Student: The target is a ferritin/DPS protein domain-containing protein from Planctomycetia.

Target sequence: MSISTSDILNHISAIHTYSLAAYLRWTAPYFAPEQQEERETLDVIIADQERTVDKIGAMIIDMREVVIGGEFPLDYTSYHDLGFDYLLGKLIENETEIIEKVTKCVNALPEDSEFRAVAEEVLGNDKAHLEMLQELQDGAATA

Starting nanobody, numbered sequentially along the chain: QVQLQESGGGLVQPGGSLRLSCAASGTSNLSSAMGWYRQAPGKERELVASILGGGGTRYAESVEGRFTISRDNVKNTLYLQMNSLKPEDTAMYYCRDYAHSSWGQGTQVTVSS

Folding the sequences together gives this model.
Amino acid sequence: MSISTSDILNHISAIHTYSLAAYLRWTAPYFAPEQQEERETLDVIIADQERTVDKIGAMIIDMREVVIGGEFPLDYTSYHDLGFDYLLGKLIENETEIIEKVTKCVNALPEDSEFRAVAEEVLGNDKAHLEMLQELQDGAATA
Amino acid sequence: QVQLQESGGGLVQPGGSLRLSCAASGTSNLSSAMGWYRQAPGKERELVASILGGGGTRYAESVEGRFTISRDNVKNTLYLQMNSLKPEDTAMYYCRDYAHSSWGQGTQVTVSS
């Protein structure tokens, strides 16, 4: 049985709804006073991911399909009470995984479809987010 | 299938201004994340500014307050407004489409007296 367009869109939506960045919004990791750039970067990524979820959800509803919920991976519970320096490495790992998963979603969507165009837009945002996180890591190393 | 063409570079005196443009064609969607990068002779390519699909912008520390990234979805064009230019801004400037990992061919900016 082939995977439908709405199934692929729901997968993209779940990837961003239940990302590590989204999880950390709820758990509010500790940021030292000098880590304001780090806090702002995380906030930008979360906001971008929420806009992605809203846009994809609207597309699914316009197709007369149902937006399907999900849950955070259980292993994210191990990230409570940790400083942002450690979590930055985990965020980079998670964003890399997101890019891999979204790339597969893009490739599964019909060429020249509006759905693939939106998925490509999402992929571009994810790649930009990875670079933002890597820049924070590089800045800490070269301070 | 994404084609990016930069323009607007040139020779300018310190303190001057330039506006770079990046025209996107093919399957490029300017509502996706786009960026400006630069590469000075003997240095690695570095991020100058980026704009996300939702409109959020980010700038390298060395250009913040002087450069502004923007886009016009009607003209399908990305811009970089460069004010208060310094000799250190001399570089080849490149436009990038993150979704397709695509680069333009670049436009030279030279800041000298």

Tutor: All structures and effects on binding here are computed, not measured, and reflect how a structure prediction model judges the interface.

Student: What does G56->H do in the nanobody's CDR2?

Tutor: It gives a much better predicted binder. Glycine makes no consistent contact with the target, whereas histidine rests against target V44, plausibly covering a hydrophobic patch. In CDR3, binder Y98 also gains packing with target K127 and a hydrogen bond to target E131. This design becomes the parent sequence.

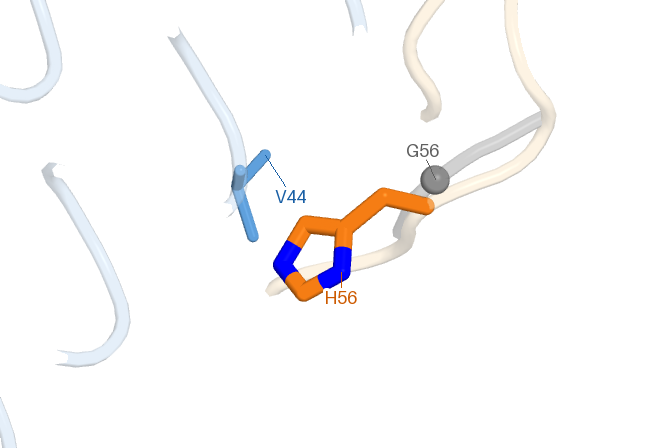
G56->H beside target V44, with the old side chain gray, the new one orange and target residues blue. These views use one predicted model apiece and draw its polar contacts as dashes; some don't hold up in repeat predictions, and the text doesn't count them.

Student: And a larger ring there, H56->Y?

Tutor: The mutation is computed to be about neutral. Tyrosine keeps the contact with target V44 and also reaches target M132, but the extra reach brings no clear benefit. Either ring seems to serve, and the parent sequence keeps H56.

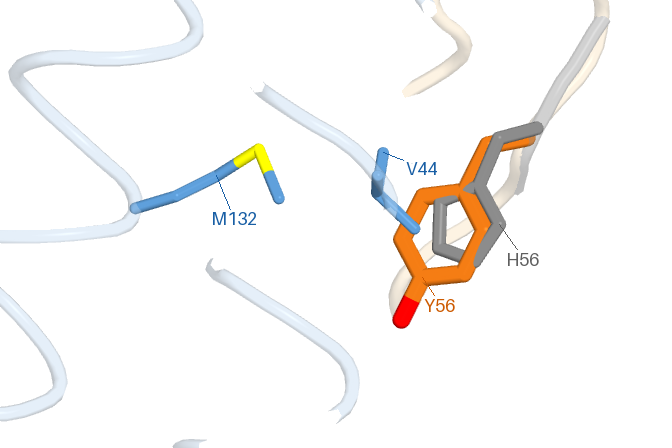
H56->Y with target V44 and M132.

Student: How does A99->I in CDR3 fare?

Tutor: The nanobody is far less likely to bind, by the model. Alanine only grazes target E120, L123, G124 and K127. With isoleucine there is no reliable docked structure, so its contacts are unknown. A bulky, branched side chain may simply not fit so close to the target helix. A99 stays.

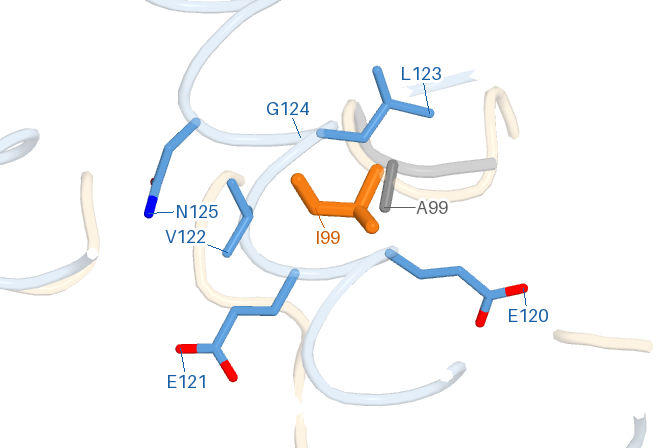
A99->I laid onto the parent sequence's pose, with target residues E120 through N125.

Student: What about its neighbor, with Y98->W?

Tutor: That is computed to be strongly unfavorable. Tyrosine lies across target G124, K127, A128 and E131 and hydrogen-bonds to E131. Tryptophan does all the same things, so the contacts don't explain the drop. Tyrosine is retained.

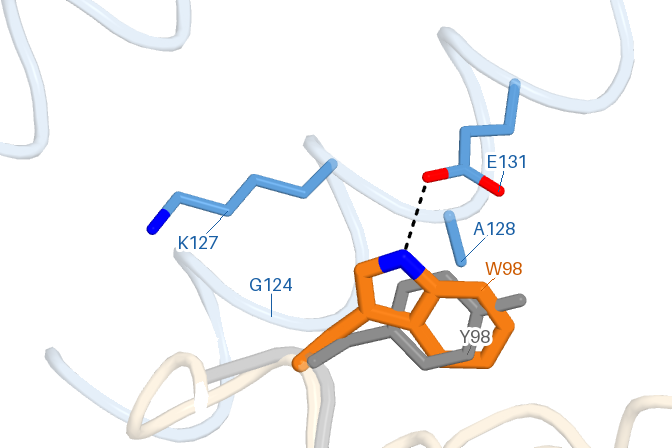
Y98->W against target G124, K127, A128 and E131.

Student: Suppose a round combines S32->Y in CDR1, G54->E in CDR2 and Y98->W.

Tutor: The result is a much poorer predicted binder. Y32 presses against target E121, which serine only brushed. G54 lightly touched target D48 and R51, while E54 just skims R51. W98 keeps the hydrogen bond to target E131 but loses target K127. The nanobody shifts, breaking the salt bridge from its R58 to target E135 and the hydrogen bond from its H100 to target E120. Y98->W is damaging alone, so the other mutations can't be judged separately. None is kept.

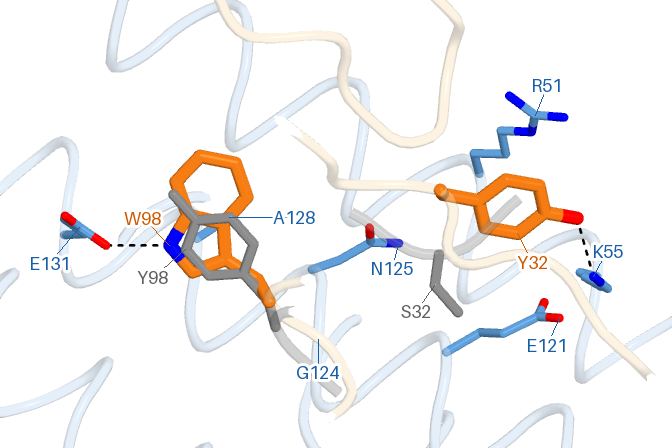
Y98->W and S32->Y, with target residues including E121, G124, A128 and E131.

Student: What happens with S28->D in CDR1?

Tutor: By the model, binding becomes less likely. Serine makes a glancing contact with target A117, and aspartate has no regular partner, although binder A33 gains packing against target N125. These contacts say little about the cause. Added negative charge may be unwelcome near an acidic target surface, but that is a guess. S28 remains.

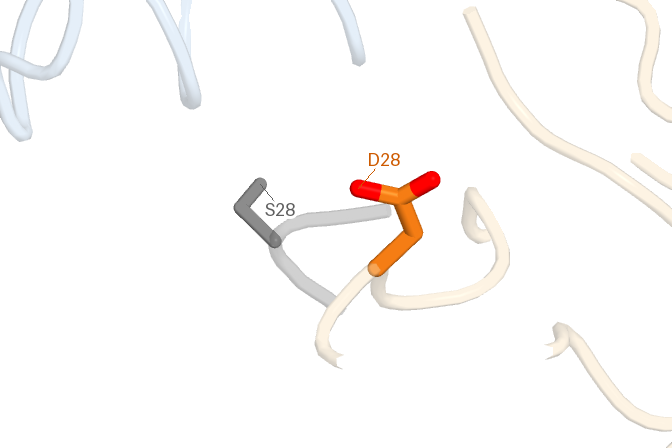
S28->D with the old binder laid onto the new pose and no target residue close enough to draw.

Student: Next is L52->A, in CDR2.

Tutor: This variant is a far poorer predicted binder. Leucine sits against target D48 and M132, spanning two helical stretches, while alanine only faintly touches those residues, N125 and A128. Binder R58 loses its salt bridge to target E135, and binder Y98 its hydrogen bond to target E131. New hydrogen bonds from binder S32 to target E121, and contact between R58 and target E37, don't compensate. Leucine's bulk probably fills a space and steadies the surrounding contacts, and it stays.

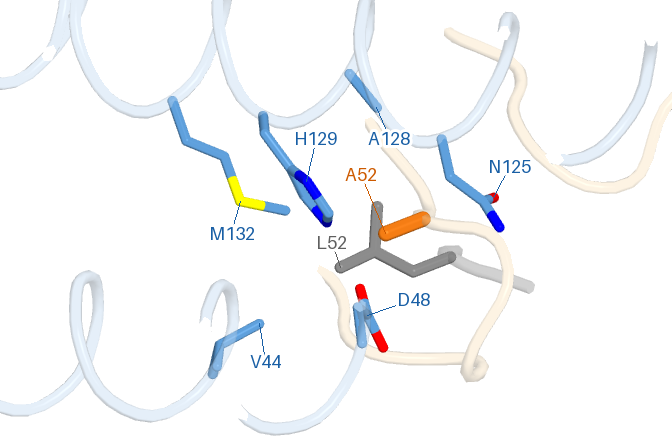
L52->A among target V44, D48, N125, A128, H129 and M132.

Student: Does S31->T in CDR1 change anything?

Tutor: The nanobody is about as likely to bind as before, by the model. Both residues carry a hydroxyl, and both hydrogen-bond to target E121. The added methyl group appears to be tolerated without contributing, so the parent sequence is unchanged.

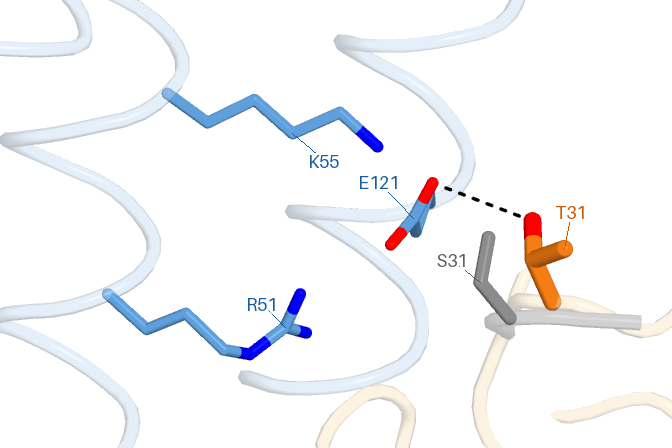
S31->T near target E121, R51 and K55.

Student: How about R58->M in CDR2?

Tutor: It is computed to be unfavorable. Arginine forms salt bridges with target E131 and E135 while lying against target M132. Methionine keeps the M132 contact and adds target T41, but has no charge to pair with the glutamates. Hydrogen bonds from binder Y37 and Y98 to target E131 also disappear, as does that from binder H100 to target E120. This acidic patch seems to need a positive partner, and R58 is kept.

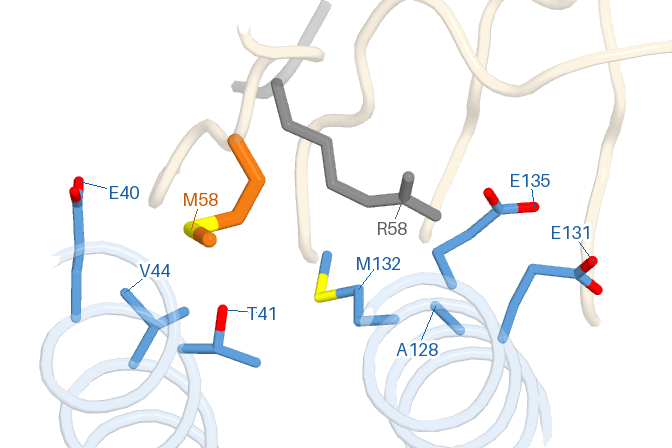
R58->M with target residues including T41, E131, M132 and E135.

Student: What does the model make of Y98->S?

Tutor: Binding is much less likely, by the model, which finds no dependable placement for the nanobody. Serine keeps a hydroxyl but lacks the ring that covers target G124, K127, A128 and E131. Since tryptophan also fares badly, I infer that the site suits tyrosine's particular size and shape. Y98 remains.

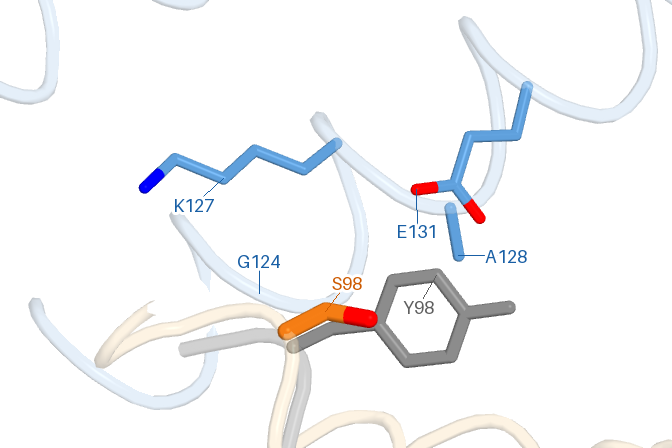
Y98->S with target G124, K127, A128 and E131.

Student: Back in CDR2, what comes of H56->M?

Tutor: A poorer predicted binder. Methionine still meets target V44, but the nanobody settles differently. Binder L52 loses target M132, R58 its salt bridge to target E135, and Y98 its hydrogen bond to target E131, while R58 gains a hydrogen bond to target T41. With histidine and tyrosine performing alike, a flat ring may hold this position better than a flexible chain. H56 stays.

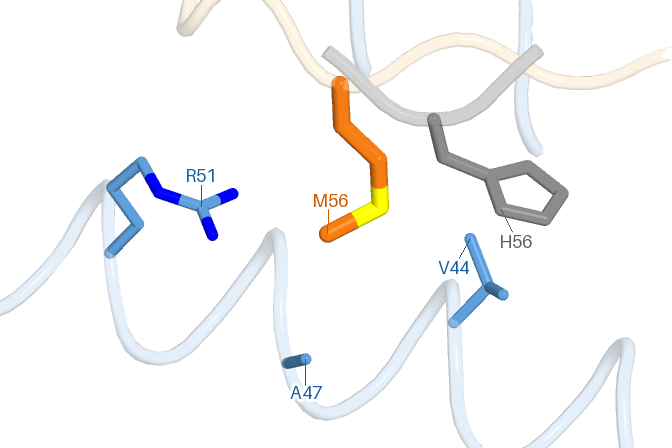
H56->M near target V44, A47 and R51.

Student: And S101->D in CDR3?

Tutor: That mutation is computed to be favorable. Serine hydrogen-bonds to target K127, whereas aspartate nestles against the lysine and forms a salt bridge. The charge pairing probably outweighs the loss of contact between binder L52 and target M132, and of the hydrogen bond between binder H100 and target E120. D101 joins the parent sequence.

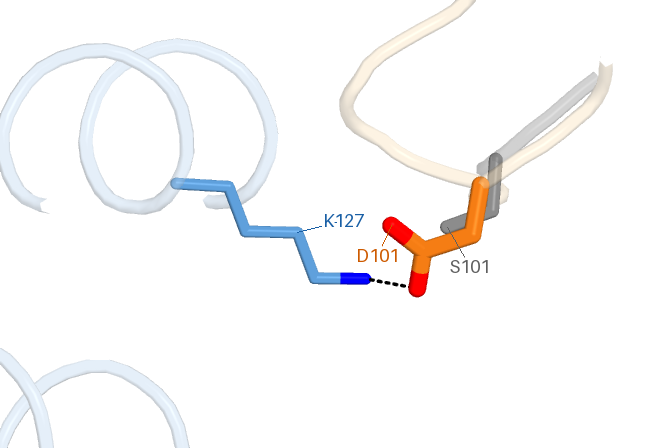
S101->D beside target K127.

Student: What is the effect of A33->S in CDR1?

Tutor: It is an equally good predicted binder, more or less. Alanine sits against target G124, while serine hydrogen-bonds to target N125 through both backbone and side chain. Binder S32 also bonds to the backbone of target E121, and binder L52 regains target M132. New hydrogen bonds need not help, perhaps because they replace bonds to water. The parent sequence keeps A33.

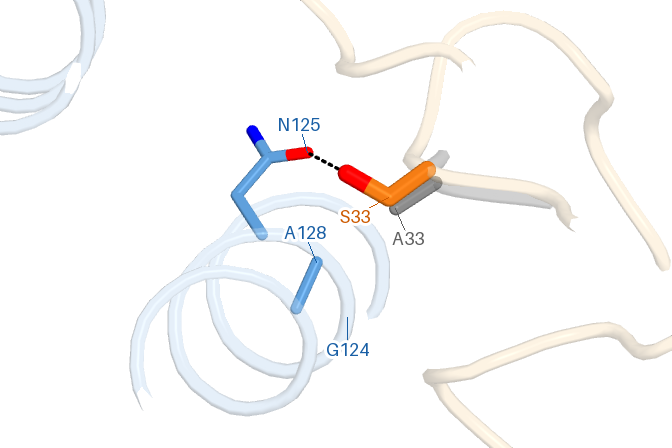
A33->S with target G124, N125 and A128.

Student: How does a round with L30->V in CDR1, G54->Y in CDR2 and R96->K in CDR3 turn out?

Tutor: Together they make the nanobody more likely to bind, by the model. Neither residue at position 30 has a lasting target contact. Where glycine hardly reached target D48 and R51, Y54 lies against both and against target N125, and hydrogen-bonds to the backbone and side chain of target T52. K96 gives up arginine's salt bridge to target E131 and only brushes it, while binder L52 gains packing with target A128. The tyrosine is a plausible source of the gain, but no variant isolates it. All three mutations enter the parent sequence.

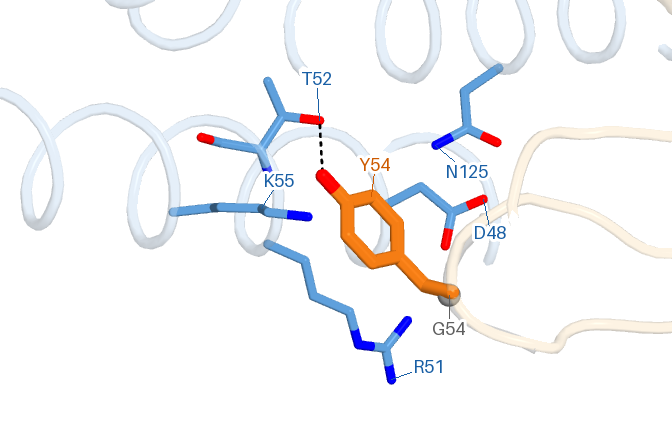
G54->Y among target D48, R51, T52, K55 and N125.

Student: What about S31->E in CDR1?

Tutor: It is computed to make little difference. Serine's hydrogen bond to target E121 gives way to a negative charge near that glutamate. One might expect repulsion, and the contacts don't explain the tolerance. Along with the threonine result, it suggests an undemanding position. S31 stays.

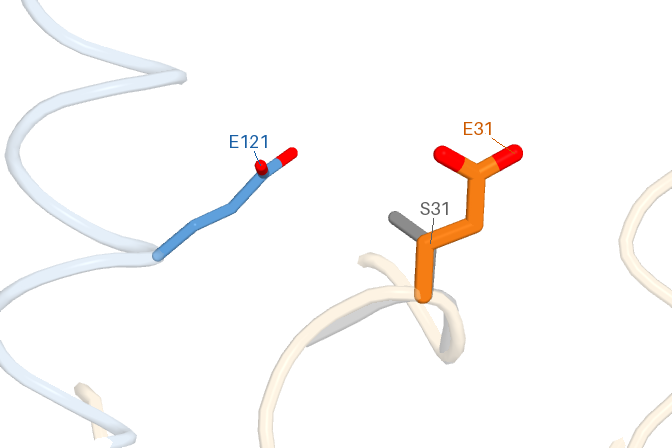
S31->E next to target E121.

Student: Which design comes out best overall?

Tutor: The one carrying L30->V, G54->Y, G56->H, R96->K and S101->D. It is a far better predicted binder than the starting nanobody, and its modelled interface is confident.

Final sequence: QVQLQESGGGLVQPGGSLRLSCAASGTSNVSSAMGWYRQAPGKERELVASILGYGHTRYAESVEGRFTISRDNVKNTLYLQMNSLKPEDTAMYYCKDYAHDSWGQGTQVTVSS

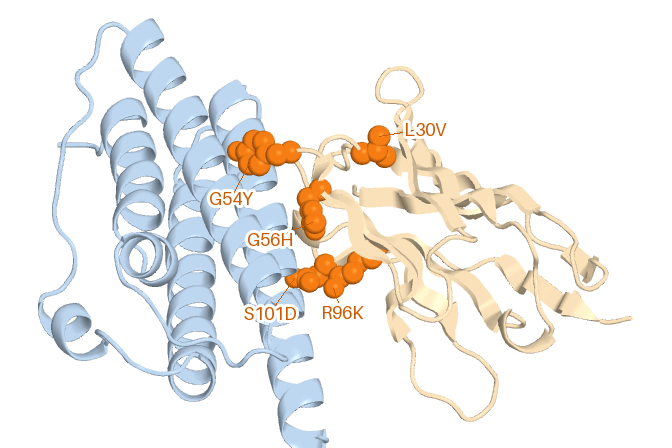
The whole final complex, with the target pale blue, the binder pale orange and side chains that differ from the start as orange spheres.

Student: So what does this target want from a binder?

Tutor: The predictions favor close coverage of its helices, with matching charges alongside. In CDR3, that means tyrosine at binder position 98, over target G124, K127, A128 and E131, a small residue at 99, and aspartate at 101 to pair with target K127. In CDR2, they favor leucine's bulk at 52, a histidine or tyrosine ring at 56 against target V44, and arginine at 58 for target E131 and E135. Tyrosine at 54 fits near target D48, R51 and T52, though its support comes only from a combined round. Binder positions 31 and 33 tolerate the substitutions tried.

The predictions argue against tryptophan or serine at binder position 98, isoleucine at 99, alanine at 52, glycine or methionine at 56, methionine at 58 and aspartate at 28. Extra contacts alone don't ensure a better predicted binder.